Designing a minibinder against an alphaproteobacterial virulence factor domain-containing protein

The target is a virulence factor domain-containing protein from Alphaproteobacteria, possibly a single domain of it.

Target sequence: MQVTIIYWRDIPSQVVSGTGRKKSKIMLSDRFQEAIDMAAMRDKSHESSDYLEGWRKENLSEFDETAEDITASVASGLEAKFDDELLRSFVTNGGWETR

Starting binder sequence: QNDRDKPIRTLAVSERDGVWTVEVEQGRRRDRFEVRISEEDGAPVVTVVEVASGEAWRYRLRRDRDLDRDLKMAAARAAAHYFLMQ

Predicted starting complex, target first:
Amino acid sequence: MQVTIIYWRDIPSQVVSGTGRKKSKIMLSDRFQEAIDMAAMRDKSHESSDYLEGWRKENLSEFDETAEDITASVASGLEAKFDDELLRSFVTNGGWETR
Amino acid sequence: QNDRDKPIRTLAVSERDGVWTVEVEQGRRRDRFEVRISEEDGAPVVTVVEVASGEAWRYRLRRDRDLDRDLKMAAARAAAHYFLMQ
Repeated sequence: MQVTIIYWRDIPSQVVSGTGRKKSKIMLSDRFQEAIDMAAMRDKSHESSDYLEGWRKENLSEFDETAEDITASVASGLEAKFDDELLRSFVTNGGWETR
Repeated sequence: QNDRDKPIRTLAVSERDGVWTVEVEQGRRRDRFEVRISEEDGAPVVTVVEVASGEAWRYRLRRDRDLDRDLKMAAARAAAHYFLMQ
């Protein structure tokens, strides 16, 4: 099953898996979108095209045969990885992990 | 406490017939937007309309920017948030 993470720059926003009627989506908690908004304003991305241009996908191809809801597992891992301190550091760096 | 100082939260996003409806909240303020993504000369164009006022803004993205449905949803959310950031 194809799993995809939607990012703005390097800040994750949602996890998507499957296609068509079997598509599963999980929006990450509100703090992720809040971080994206703050990074866009902070990094002088006040031009509308820059904020809209920053969205990208990352496709994951790994699938655990014992897991049926890989979307929830990936989203939970992202929530745990990105604590508030890590998100703040990404915001300070304009939405990037390194730059 | 000024509503414009509060974080912007997406309450709902849906799509029907190529039109994305985005509901957002900022403090006590709640707004609804209709966002459409079209193409002009190979470039995506994002048009956002605030339903209550009819005010509309247009954003032309870079040529060769390919947006599938998932990226269109993300862009629609962003357009609504950005409208309120103004």

All structures and binding outcomes described here were computed rather than measured.

1. The first variant made the binder replacements Arg65→Met and Ala75→Asn. Arg65, in a loop, had formed a salt bridge with the target's Glu53 and hydrogen bonds to the backbone of Glu53 and Trp55; Ala75, in the helix, had only grazed target Leu52. The predicted effect on binding was favorable, and this variant replaced the starting design as the reference, the best design so far. Met65 kept only packing against Glu53, Asn75 settled against Leu52, and binder Asp70 gained a salt bridge with target Lys25. Better packing may have outweighed the lost polar bonds, but neither replacement could be credited alone.

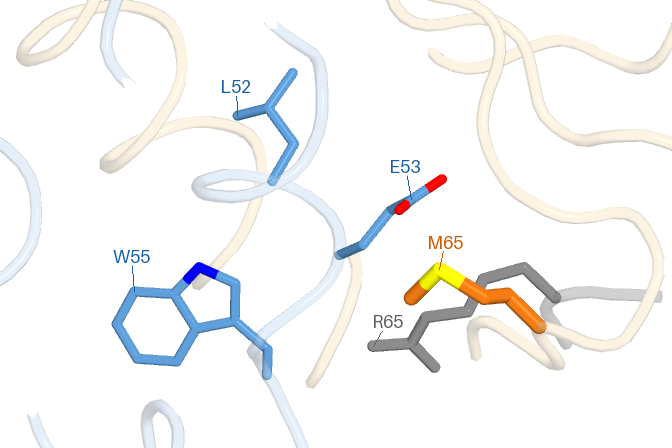
Arg65→Met near target Leu52, Glu53 and Trp55, with the old side chain in gray, the new one in orange and target residues in blue. These views use one predicted model apiece and draw its polar contacts as dashes; only those that persist from model to model count as bonds in the text.

2. Met73→Tyr changed a binder helix residue that lay just within reach of the target's Lys25. With tyrosine in place, predicted binding was about the same, and the reference kept Met73. The ring packed against target Met27, but binder Asp70 lost its salt bridges with Lys25 and Lys57, so gain and loss may have cancelled.

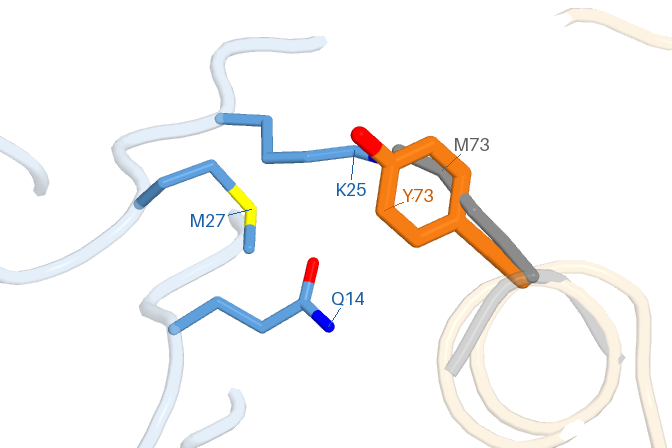
Met73→Tyr with target Gln14, Lys25 and Met27.

3. Asp70→Ser and His81→Tyr altered opposite ends of the binder's helix. Asp70 had paired with the target's Lys23, Lys25 and Lys57 and touched Ile6 and Val16; His81 had rested on target Gln33 and hydrogen-bonded to Asp37. According to the model, the pair greatly decreased binding, and it was dropped. No reliable bound arrangement emerged, so there were no new contacts to read. Removing a negative charge from among lysines was a plausible cause, although the larger ring at 81 could also have contributed.

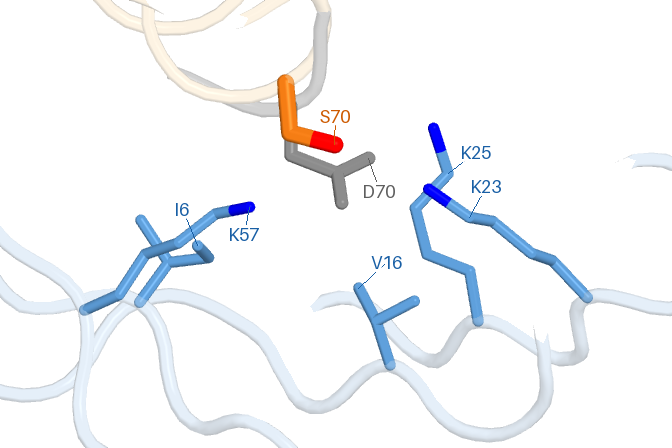
Asp70→Ser with target Ile6, Val16, Lys23, Lys25 and Lys57.

4. Met73→Glu returned to the binder methionine at the fringe of target Lys25. Here the takeaway was that predicted binding improved, and Glu73 entered the reference. The glutamate formed a salt bridge with Lys25, taking over that partner from binder Asp70. A second acid probably served this lysine-rich patch better than neutral methionine or tyrosine, since Asp70 no longer had to balance its charge alone.

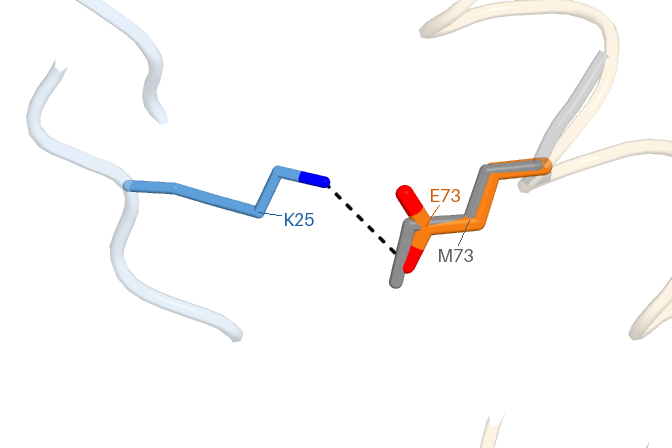
Met73→Glu with target Lys25.

5. Asn75→Leu and His81→Phe made the binder's helix more hydrophobic. Asn75 had packed on target Leu52 and, in this reference, hydrogen-bonded to its backbone; His81 had contacted Gln33 and Asp37. The computed effect was unfavorable for binding, and neither replacement was kept. Leu75 reached target Leu52 and Trp55 and Phe81 lay against Asp37, but neither side chain could hydrogen-bond. Binder Arg9 also lost its salt bridge with target Asp30. The missing polar bonds were a likely cost, though the blame could not be divided.

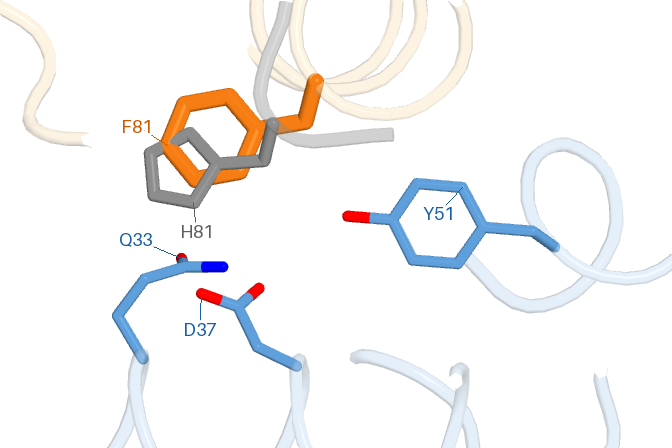
His81→Phe with target Gln33, Asp37 and Tyr51.

6. Ala78→Phe enlarged a small residue of the binder's helix that sat against the target's Tyr51 and Trp55. With phenylalanine there, predicted binding was stronger, and the variant became the reference. The ring kept those neighbors and extended to target Ile36, Ala40 and Leu52, while binder Asn75 stopped packing on Leu52. Phenylalanine apparently filled hydrophobic space that alanine had left open.

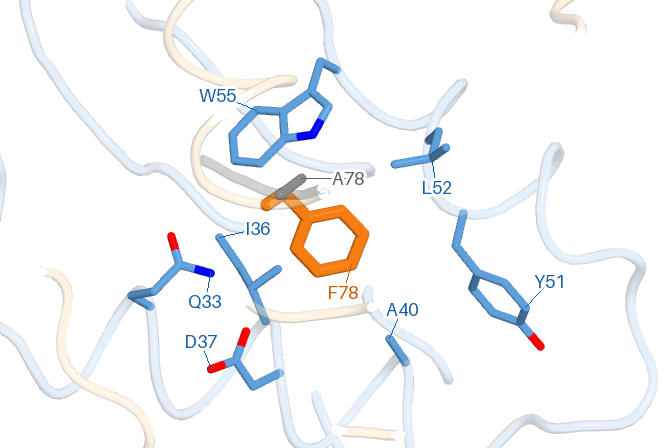
Ala78→Phe with target Gln33, Ile36, Asp37, Ala40, Tyr51, Leu52 and Trp55.

7. Leu71→Asn and Phe78→Leu came next. In the binder's helix, Leu71 had lain across the target's Trp55, Arg56 and Lys57, and Phe78 had occupied the hydrophobic patch around Tyr51 and Trp55. The model indicated a large decrease in binding and could not place the binder with confidence, so the reference stood. A polar amide would be a poor cover for tryptophan, and leucine might have fitted the patch less well, but their separate effects were unknown.

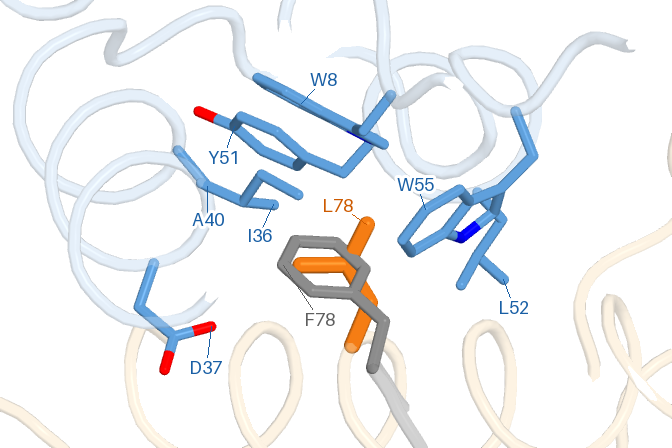
Phe78→Leu with target Trp8, Ile36, Asp37, Ala40, Tyr51, Leu52 and Trp55.

8. Leu71→Phe changed only the binder leucine lying on target Trp55, Arg56 and Lys57. Predicted binding deteriorated sharply, and leucine stayed. Phe71 kept the same partners and added target Ile6, but binder Asp70 traded Lys57 for Lys25 and Phe78 lost touch with Leu52. These shifts did not readily explain so large a drop; perhaps the rigid ring disturbed a close fit. Touching more of the target was no guarantee of a better design.

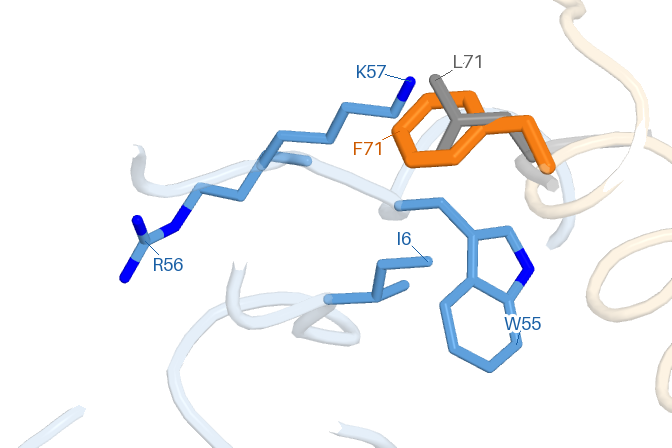
Leu71→Phe with target Ile6, Trp55, Arg56 and Lys57.

9. Tyr59→Phe and Asp70→Trp were made together. Tyr59, on a binder strand, had packed against target Ser48 and Leu52, while Asp70 had touched Ile6 and formed salt bridges with Lys23 and Lys57. The predicted effect was strongly unfavorable, and both were discarded. No dependable complex was obtained. Putting a bulky, uncharged ring among the lysines seemed a likelier cause than removing the hydroxyl at 59, though this variant could not separate them.

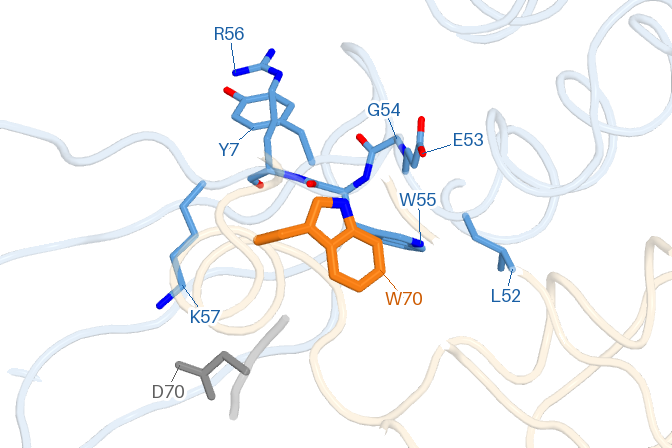
Asp70→Trp, overlaid on the reference's pose, with target Tyr7, Leu52, Glu53, Gly54, Trp55, Arg56 and Lys57.

10. Pro7→Arg changed a binder loop residue resting on target Glu34, and Asp70→Tyr again replaced the partner of target Lys23 and Lys57. With both in place, modelled binding was far weaker, leaving the reference unchanged. Arg7 formed a salt bridge with Glu34 and touched Met38, but binder Arg9 lost its links to Asp30 and Glu34. Tyr70 lay on target Val16, Lys23 and Lys25 without balancing any charge. Every variant lacking Asp70 had fared very badly, which suggested that the acid mattered, although each had carried another replacement.

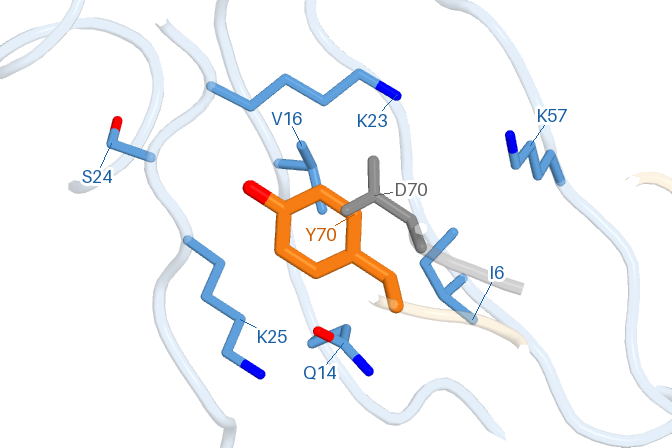
Asp70→Tyr with target Ile6, Gln14, Val16, Lys23, Ser24, Lys25 and Lys57.

11. Arg60→Ser shortened a binder strand residue that only brushed target Ser49 and Glu53, and Phe78→Tyr added a hydroxyl to the ring in the hydrophobic patch. According to the model, binding decreased, and the pair was not adopted. Both positions kept their neighbors, while binder Tyr82 lost a hydrogen bond to target Ser48. The contacts explained little; burying a hydroxyl or removing a positive charge near Glu53 might each have carried a cost.

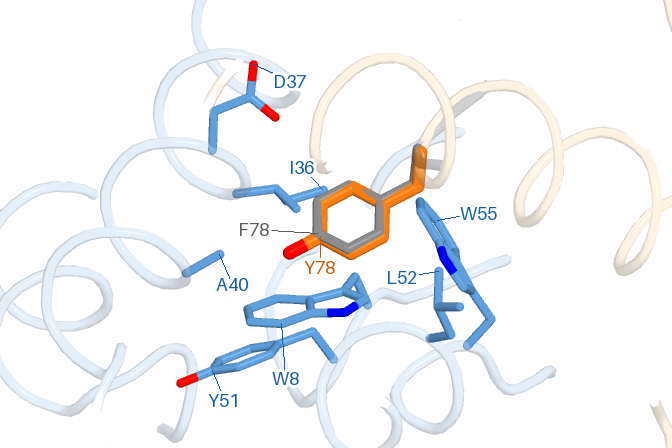
Phe78→Tyr with target Trp8, Ile36, Asp37, Ala40, Tyr51, Leu52 and Trp55.

12. Glu73→Asn and Asn75→Tyr both fell in the binder's helix. Glu73 had paired with target Lys25, and Asn75 had hydrogen-bonded to the Leu52 backbone and packed on Trp55. The takeaway was a steep decline in predicted binding, and the reference was retained. Asn73 scarcely reached target Gln14 and Lys25, and binder Asp70 swung from Lys57 to Lys25. Tyr75 preserved the backbone bond and packed on Leu52 and Trp55. The lost charge probably hurt, consistent with variant 4, and the added bulk may have compounded it.

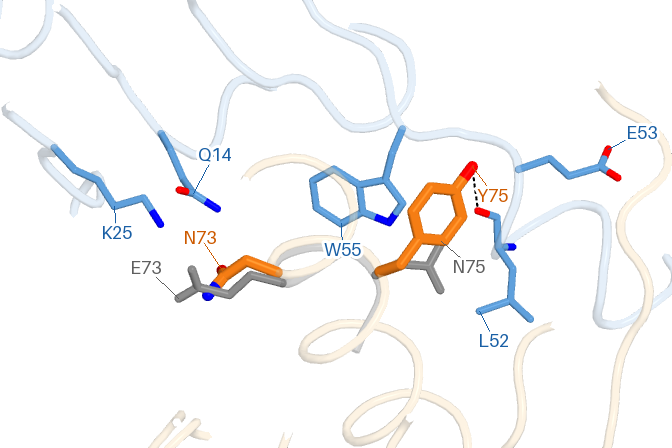
Asn75→Tyr and Glu73→Asn with target Gln14, Lys25, Leu52, Glu53 and Trp55.

13. Arg60→Met and Tyr82→Ala followed. Binder Arg60 had been at the margin of target Ser49 and Glu53; Tyr82, late in the helix, had hydrogen-bonded to Ser48 and packed against it and Tyr51. The computed effect on binding was unfavorable, so neither was carried forward. Met60 remained peripheral, Ala82 touched only Tyr51, and binder Asn75 lost its bond to the Leu52 backbone. Alanine was plausibly too short and nonpolar to engage Ser48, although losing Arg60 could also have mattered, as in variant 11.

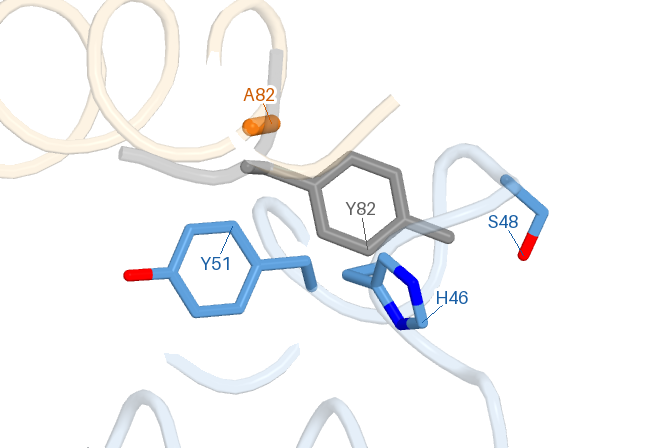
Tyr82→Ala with target His46, Ser48 and Tyr51.

14. Tyr82→Gln, made alone, replaced the binder's ring beside target Ser48 and Tyr51 with a flexible amide. With glutamine in place, predicted binding was about the same, and the reference kept tyrosine. Gln82 packed on Tyr51 but did not bond to Ser48. New contacts from binder Tyr59 and Arg60 to target Ser49 may have compensated.

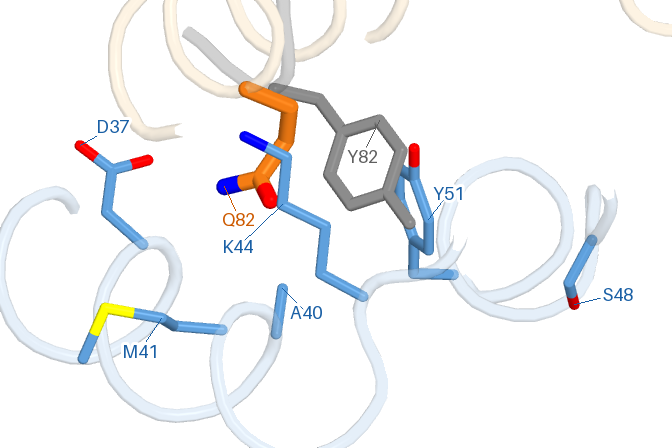
Tyr82→Gln with target Asp37, Ala40, Met41, Lys44, Ser48 and Tyr51.

15. Asp66→Lys reversed the charge of a binder loop residue that had no persistent contact with the target. The model left binding essentially unaffected, and the replacement was not kept. Lys66 found no lasting partner either, so charge at this position probably mattered little.

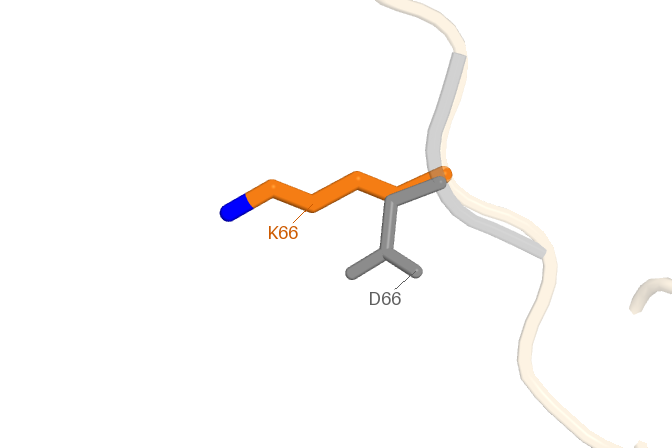
Asp66→Lys, with no target residue near enough to be drawn.

16. Ile8→Ser and Met65→Tyr changed two binder loops. Ile8 had only skimmed target Asp37, and Met65 had packed on Glu53. Predicted binding deteriorated, and the reference stood. Ser8 stayed marginal, while Tyr65 kept the Glu53 contact and hydrogen-bonded to the target's Trp55 backbone. Binder Arg9, however, lost its salt bridges with Asp30 and Glu34. Ile8 may have helped position its neighbor, but an effect of Tyr65 could not be excluded.

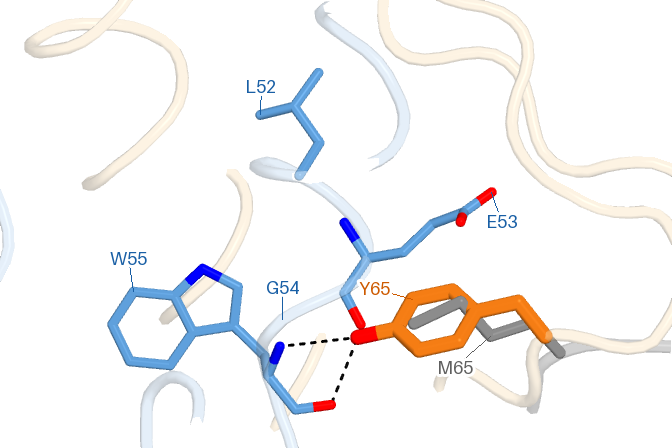
Met65→Tyr with target Leu52, Glu53, Gly54 and Trp55.

17. Phe78→Ala and Tyr82→Gln removed rings from successive turns of the binder's helix. Phe78 had contacted target Ile36, Ala40, Tyr51, Leu52 and Trp55, and Tyr82 had engaged Ser48 and Tyr51. The predicted effect was favorable, and this variant became the reference. Ala78 touched only Tyr51 and Trp55, but Gln82 now hydrogen-bonded to the backbone of target His46 and Ser48 and packed on His46 and Tyr51. Binder Met85 also reached His46. Since glutamine had been neutral beside Phe78, and phenylalanine had beaten alanine beside Tyr82, the positions appeared coupled. The smaller residue at 78 may have let the helix settle where glutamine could reach the backbone.

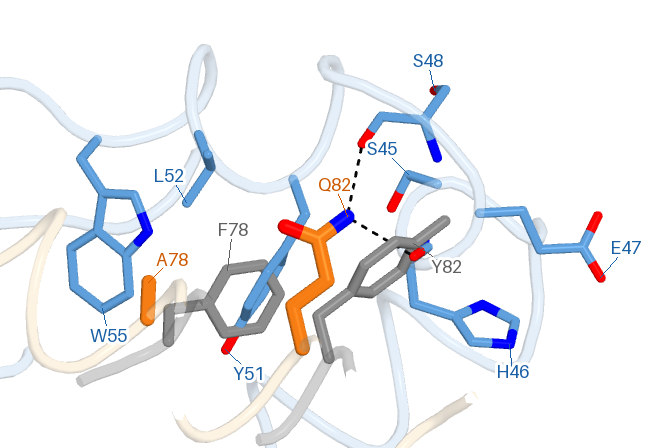
Phe78→Ala and Tyr82→Gln with target Ser45, His46, Glu47, Ser48, Tyr51, Leu52 and Trp55.

18. Asn75→Tyr, this time alone, enlarged the binder residue packed against target Leu52. With tyrosine there, modelled binding was weaker, and asparagine stayed. Tyr75 added contact with target Trp55, but binder Gln82 lost its bond to the His46 backbone, Asp70 its salt bridge with Lys57, and Met65 its packing on Glu53. The ring probably nudged the helix out of place, in keeping with the other variants that enlarged Asn75.

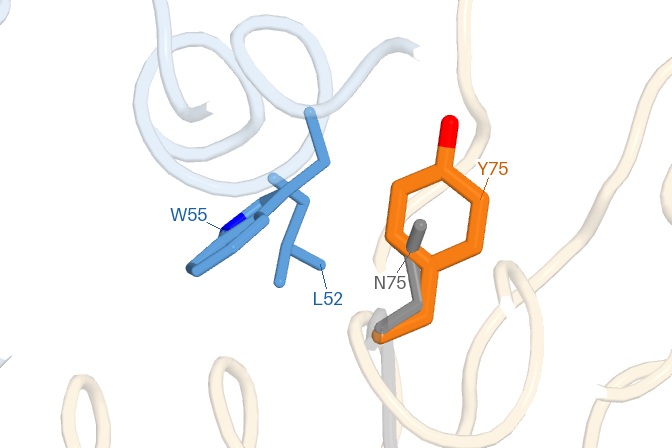
Asn75→Tyr with target Leu52 and Trp55.

The best design overall was variant 17, which carried Arg65→Met, Met73→Glu, Ala75→Asn and Tyr82→Gln, with position 78 back at its original alanine. Its interface was modelled with confidence, and its predicted binding was far better than that of the starting design.

Final binder sequence: QNDRDKPIRTLAVSERDGVWTVEVEQGRRRDRFEVRISEEDGAPVVTVVEVASGEAWRYRLRRDMDLDRDLKEANARAAAHQFLMQ

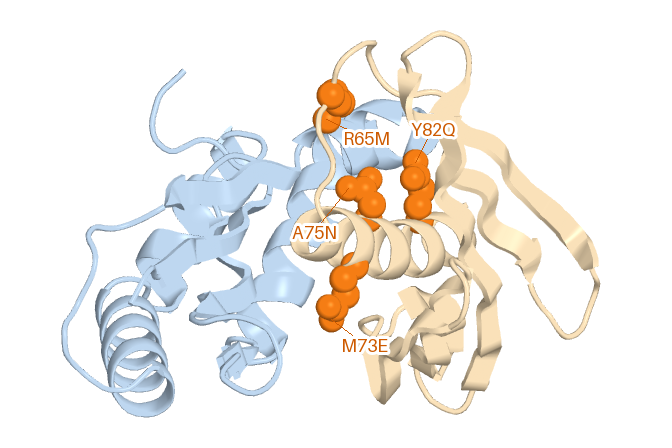
The final complex, with the target in pale blue, the binder in pale orange and side chains that differ from the start as orange spheres.

The predictions favored a binder whose helix covered the target's Tyr51, Leu52 and Trp55, with polar partners on either side. At the center, they preferred leucine at binder position 71 and a compact asparagine at 75, while Tyr59 and Leu61 packed on Leu52 from outside the helix. On one side, they favored acids at 70 and 73 facing target Lys23, Lys25 and Lys57. On the other, the best design kept His81 bonded to target Asp37 and Arg9 paired with Asp30, although neither was tested alone. Binder positions 78 and 82 were best chosen together: phenylalanine helped beside tyrosine, but alanine with glutamine, bonding to the target's His46 and Ser48 backbone, did best. The predictions argued against removing the acids, placing rings at 71 or 75, and accepting a new contact at the expense of established salt bridges and hydrogen bonds.